# A minibinder against a rubrerythrin domain helix

A methionine sat in the middle of the site, offering its flexible, oily side chain from a helix lined with both polar and nonpolar residues. It belonged to our target, a bacterial rubrerythrin diiron-binding domain-containing protein.

Here is the target: MLSIKGDETPQEVIGLSYGLEEGLQKFYAASANLAIDPAVVQILAKLAEIEVRHKQRLFELYLAVEPNPQGREAFEADINSEMTEGGFNPDKLLEQNLPTFKSTADVLNFAMMLEAQAMDLYMRYADKCEDQQVKAVLFKMAEEEKAHLKSLGDLIGKQ

And here is the starting binder, 82 residues long: NVREELKPLLERLIDASPDEQDEIEQELIDIIRRYSSGDEARFFIRLVEAIVRYAKYMEDSEQTRSFLRKMIHVLLNFIDHQ

Backbone model:
Amino acid sequence: MLSIKGDETPQEVIGLSYGLEEGLQKFYAASANLAIDPAVVQILAKLAEIEVRHKQRLFELYLAVEPNPQGREAFEADINSEMTEGGFNPDKLLEQNLPTFKSTADVLNFAMMLEAQAMDLYMRYADKCEDQQVKAVLFKMAEEEKAHLKSLGDLIGKQ
Amino acid sequence: NVREELKPLLERLIDASPDEQDEIEQELIDIIRRYSSGDEARFFIRLVEAIVRYAKYMEDSEQTRSFLRKMIHVLLNFIDHQ
């Protein structure tokens, strides 16, 4: 799981954030393929697409802050390599957790925990960040993750 | 304050048995209901329920314990920012 040391550079935070959003996107897509309730399938698929837009926004932020930017594929490859070396692998996260869930509520509870972690990351780094462009994007990301948490909480309450 | 009541219970959760985890969950929910209401209380209660469910269903491992500690920290950070 991702952790914050407190001394991350903007590029490091963007990379951590991108890896987390990729994990969320993969988790939502895989969960949507396994869910039975059509309303749950639709919400999980929608959340997966939103995380794609979050990844795009983070890549655009990377382009804005990195003096010698790489292309999208090289950027993603570096993040995947760093995440794997750090013991985080979205595919392993999915493989290790999905089989243990016994209900839709279990899946939604885990998703809520991942969204809460993302929101915490964005809020804490935005508070520390001096670059106003980076700060504004991170606060906006935090507000969107808060909306996802409310949506997941409401859906869990119906299960 | 609410943080001071929640933190020791959340820290006990990691090493608690399933029966103790159920008791801790109810205590946490009762505390949250005393200090908050409406949508705010519902949010925190759902997050507590998610944390406890994860603790009960995941195998006890260093990875599981590390994730639980991070989620407890996240919950406490949200409370501090309210």

Every structure and outcome I'll describe was predicted by computer, and none was checked by experiment.

The binder presented its third and fourth helices. Its Ala50, Tyr54, Phe67 and Met71 surrounded that methionine, the target's Met113, while its Arg53 formed a salt bridge with target Asp106. Each step made substitutions in the running best, initially this design.

## Around the central methionine

Step 1 combined R53Y, F67R and K70R, and I'd call it a loser for predicted binding. No reliable pose emerged. Plausibly, it hurt to remove the charge facing target Asp106 while putting arginine against the target's greasy Phe110, Met113 and Leu114.

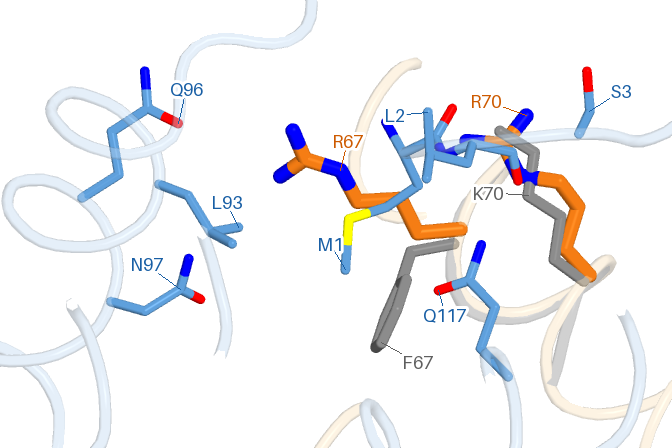
F67R and K70R overlaid on the earlier pose near target Leu2, Leu93 and Gln117, with old side chains gray, new ones orange and target residues blue. The close-ups each come from a single predicted structure, whose polar contacts are dashed; the text follows the consensus of the predictions, so the two can differ.

Once step 2 put R46M, F78L and H81N in the sequence, predicted affinity was lower. Binder Arg46 had rested on target Met112 and Gly153, and binder Phe78 and His81 had covered the target from Ala116 to Met123. The variant's placement was uncertain, so contacts couldn't identify a culprit.

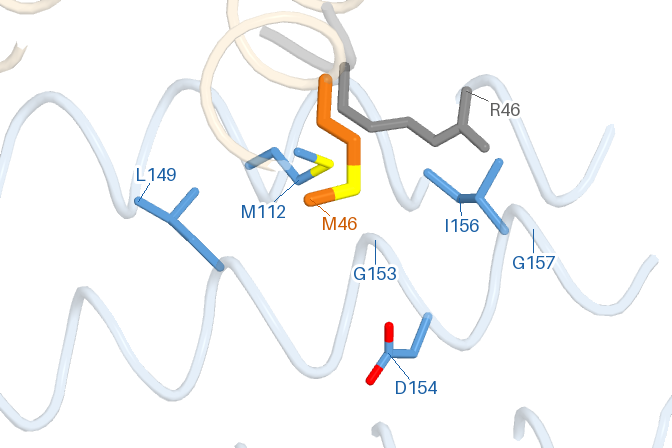
R46M beside target Met112, Leu149 and Gly153.

For step 3, with Q63N, F67M and V74T, the computed call was worse, again without a dependable pose. The shorter asparagine may have missed the hydrogen bond to target Gln96, and methionine offered the central patch no flat ring.

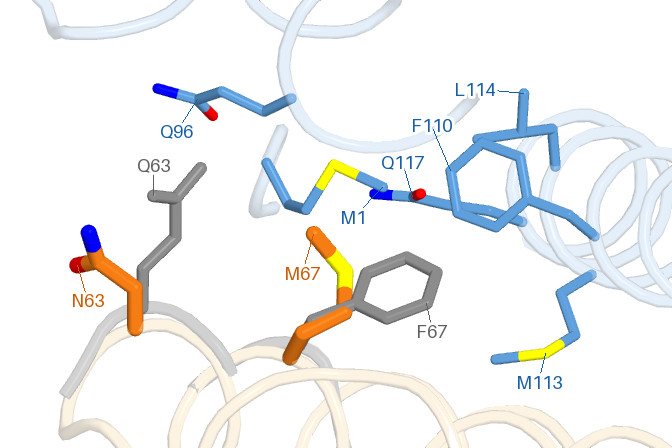
F67M and Q63N overlaid on the earlier pose near target Gln96, Phe110 and Met113.

After R53N, Y54L and M58T in step 4, the binder was predicted to bind far more loosely, and its position was unresolved. I suspect the combined cost of losing the salt bridge and shrinking the side chains that had covered target Phe110, Met113 and Thr100. The starting design remained the running best.

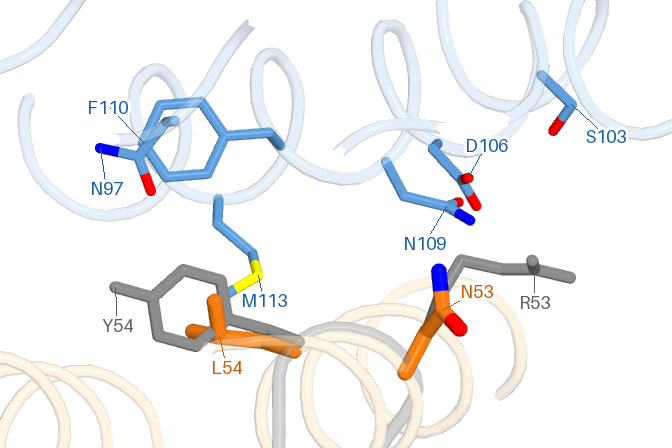
Y54L and R53N overlaid on the earlier pose near target Asp106, Phe110 and Met113.

## The flanks by target Gly153 and Asp120

With step 5's R46Q and F78L present, the binder's modelled hold tightened greatly. Its Gln46 still lay against target Met112 and Gly153 and added a hydrogen bond to the glycine's backbone, which has no side chain to shield it. Binder Leu78 kept the phenylalanine's partners, target Ala116, Met119 and Asp120, and binder Leu47 now reached target Met113.

F78L had also appeared in step 2, which hints that the glutamine mattered, though neither substitution was tested alone. Both were carried forward.

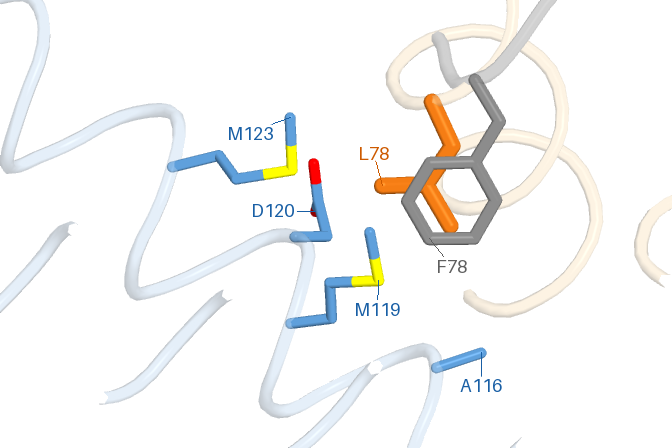
F78L beside target Ala116, Met119 and Asp120.

Step 6 brought E40D, R53D and V74A, which I'd call a heavy loser for predicted binding. Binder Asp53 faced target Asp106, probably turning attraction into repulsion, and the small alanine lost touch with target Ala116. Binder position 40 made no lasting contact in either form.

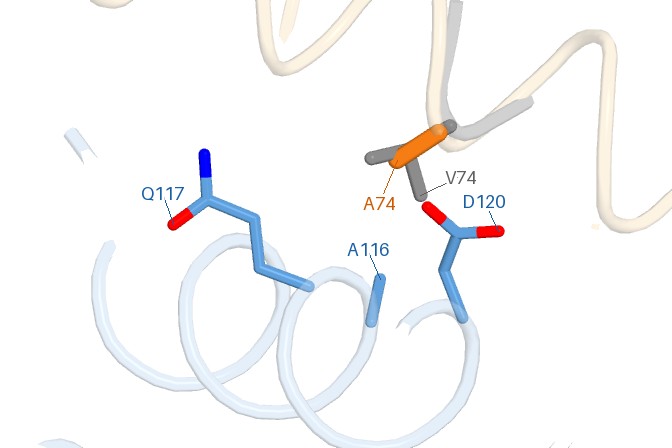
V74A beside target Ala116, Gln117 and Asp120.

Once Q46L and H81Y went in at step 7, computed affinity was much lower. Leucine reached target Leu149, but its side chain couldn't hydrogen-bond to Gly153. The tyrosine traded histidine's bond to target Asp127 for one to the backbone of target Arg124, and binder Leu47 left the central methionine. The extra packing apparently didn't repay the losses.

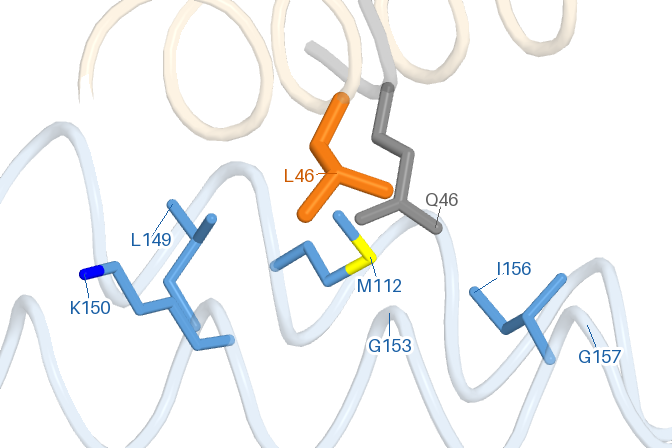
Q46L beside target Met112, Leu149 and Gly153.

## The fourth helix and the target's amino terminus

For step 8, with A50E, Q63A and K70F, the prediction was far worse, and no trustworthy pose came with it. Binder Ala50 had nestled against target Asn109 and Met113, where a larger, charged glutamate probably fitted poorly. The side chain that had bonded to target Gln96 was also gone, as was the lysine that had bonded to target Leu2's backbone.

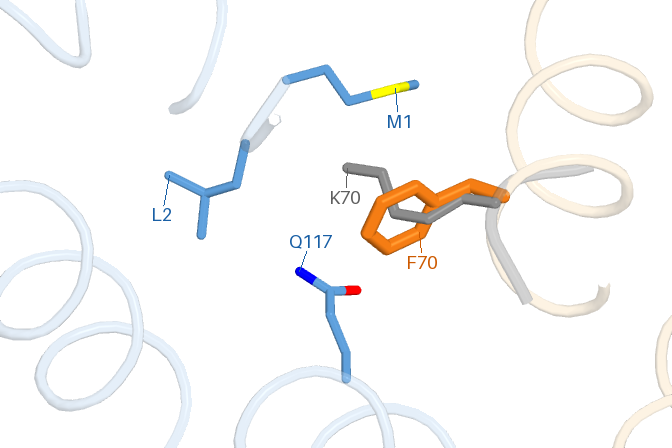
K70F overlaid on the earlier pose near target Met1, Leu2 and Gln117.

After S66A, K70R and H81Y in step 9, the binder was expected to bind tighter. Its Arg70 gave up target Met1 and the backbone bond to Leu2, lying instead against Leu2 and Gln117 and hydrogen-bonding to the latter. Its Tyr81 again covered target Met123 and Arg124 and bonded to the arginine's backbone. Binder position 66 had no steady partner before or after.

All three substitutions joined the running best. With the tyrosine tolerated here, Q46L looked the likelier liability in step 7.

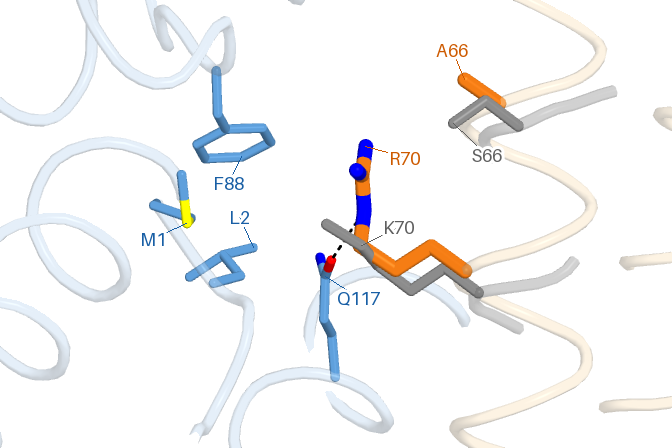
K70R and S66A near target Leu2, Phe88 and Gln117.

With R70Y, M71Q and L78Y present in step 10, the predicted hold loosened. Binder Tyr70 lacked arginine's bond to target Gln117, although binder Gln71 bonded to both that residue and target Met113's backbone. Binder Tyr78 kept only target Met119, losing Ala116 and Asp120. Polar groups must shed water to enter an interface, which may be why the new bonds didn't compensate.

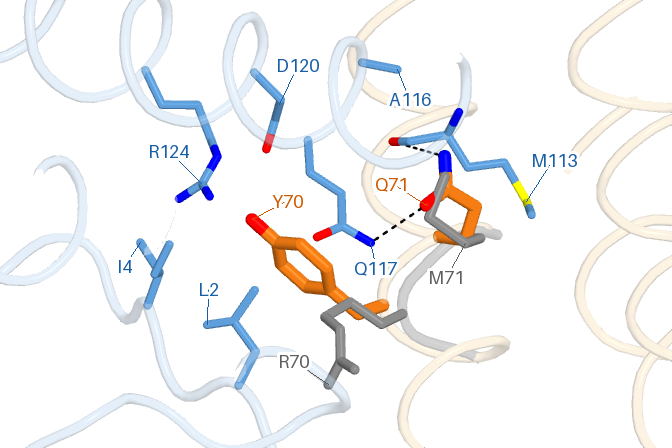
R70Y and M71Q near target Leu2, Met113 and Gln117.

## The patch around target Ala116

Step 11 introduced L47H, F67M and N77H, and I'd call that a large predicted loss. The variant couldn't be placed with confidence. Binder Leu47 had covered target Met113 and Ala116, a nonpolar spot probably ill suited to histidine. The binder also gave up its Phe67 ring and Asn77, which had bonded to target Asp120.

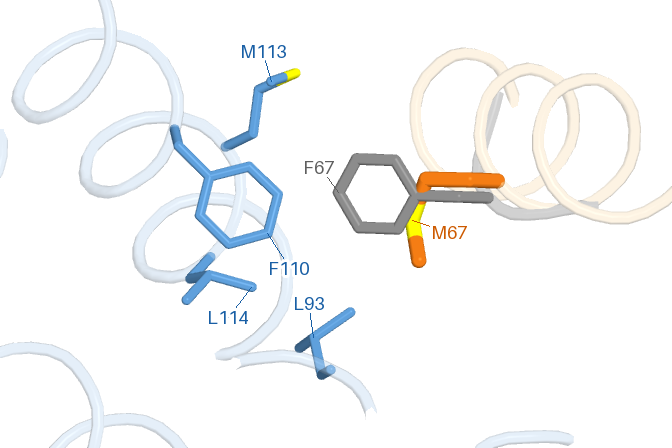
F67M overlaid on the earlier pose near target Phe110, Met113 and Leu114.

Once step 12 installed L47A and N77Q, expected affinity fell sharply, with no settled pose. Alanine may have left a hollow over target Met113 and Ala116, and the longer glutamine may have misaligned the bond to Asp120. These binder positions changed together both times, so I couldn't separate them.

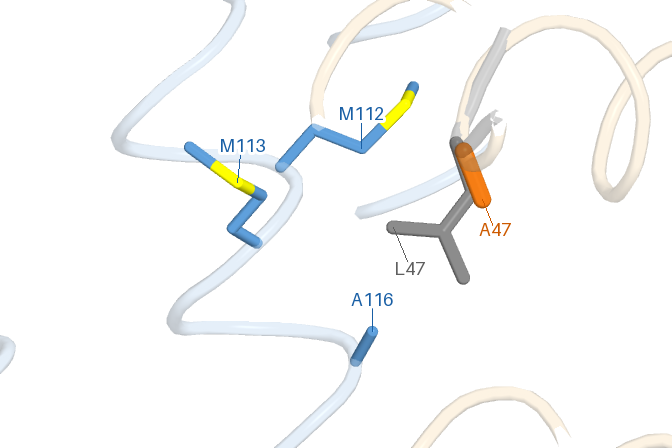
L47A overlaid on the earlier pose near target Met112, Met113 and Ala116.

## The charged rim, the loop and the center

For step 13, with R42K, F43I and M58H, the computed verdict was worse. Lysine preserved the salt bridge to target Asp154, isoleucine still touched target Leu149, and histidine bonded to target Thr100. Elsewhere, though, binder Ile51, Tyr54 and Phe67 lost their packing against target Met113, Asn97 and Leu114, respectively. Gains at the edges may have come at the center's expense.

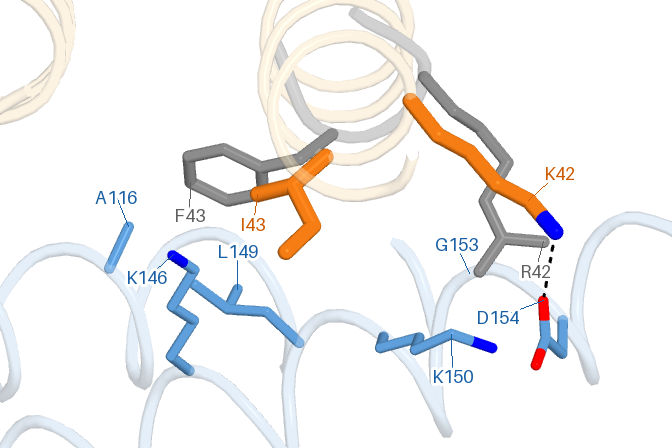
R42K and F43I near target Leu149, Lys150 and Asp154.

After M58H and V74Q in step 14, the binder was predicted to bind much more loosely. Its compact Val74 had fitted among target Ala116, Gln117 and Asp120, and its Met58 had leaned on target Asn97 and Thr100. Glutamine may have been too long for valine's niche, but there was no convincing pose to confirm that.

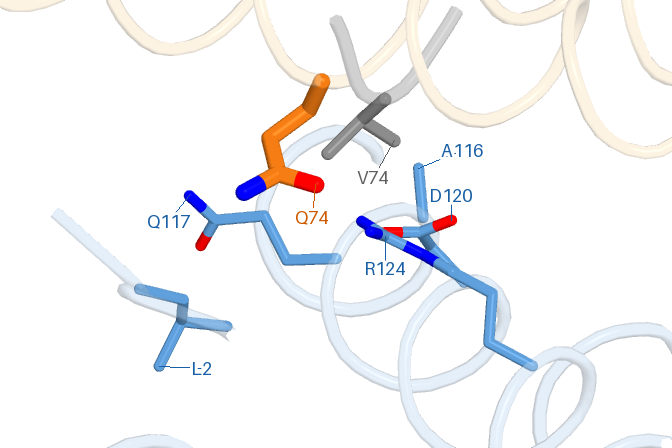
V74Q near target Ala116, Gln117 and Asp120.

With R42G and I51L present in step 15, the modelled hold loosened greatly. Leucine still touched target Met113, but glycine erased the salt bridge to target Asp154. Binder Asp39 also lost its bridge to target Lys150, and binder Gln46 its bond to target Gly153. Glycine tends to destabilize helices, so this whole stretch may have slackened.

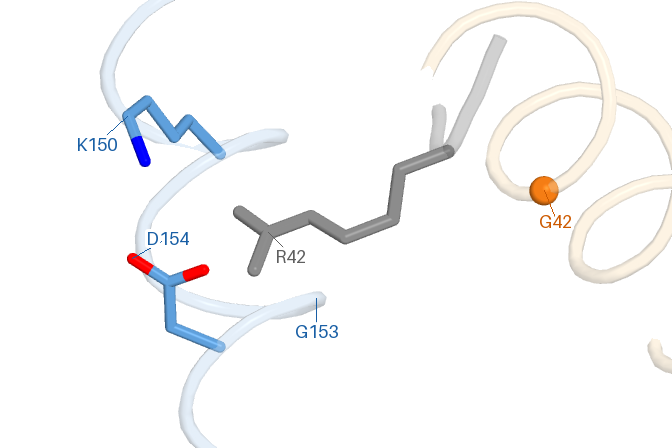
R42G near target Lys150, Gly153 and Asp154.

## The whole interface

The overall best was the design from step 9, carrying R46Q, S66A, K70R, F78L and H81Y. It was predicted to bind far better than the start, with a confidently modelled interface.

Its sequence was: NVREELKPLLERLIDASPDEQDEIEQELIDIIRRYSSGDEARFFIQLVEAIVRYAKYMEDSEQTRAFLRRMIHVLLNLIDYQ

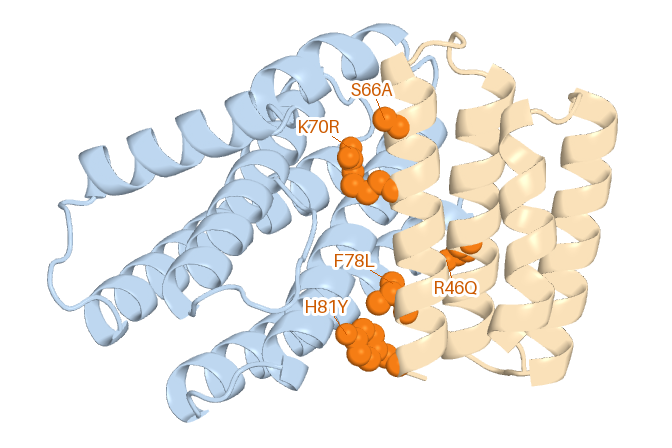
The final complex, with the target pale blue, the binder pale orange and the substituted side chains as orange spheres.

So what did this target want? Substitutions always came in groups, so each preference is an inference. The predictions favored a nonpolar cover around target Met113, made of binder Leu47, a small Ala50, Ile51, Met71 and the rings of Tyr54 and Phe67. Beside it, binder Val74 and Leu78 suited the surface around target Ala116.

Around that cover, they favored matched polar partners. Binder Asp39, Arg42 and Arg53 paired with target Lys150, Asp154 and Asp106, respectively. Binder Gln63, Arg70 and Asn77 hydrogen-bonded to target Gln96, Gln117 and Asp120, while binder Gln46 and Tyr81 reached the target's backbone at Gly153 and Arg124.

The predictions argued against charges or hollows in the central patch, an acid facing target Asp106, glycine at binder position 42, and a purely greasy side chain at binder position 46.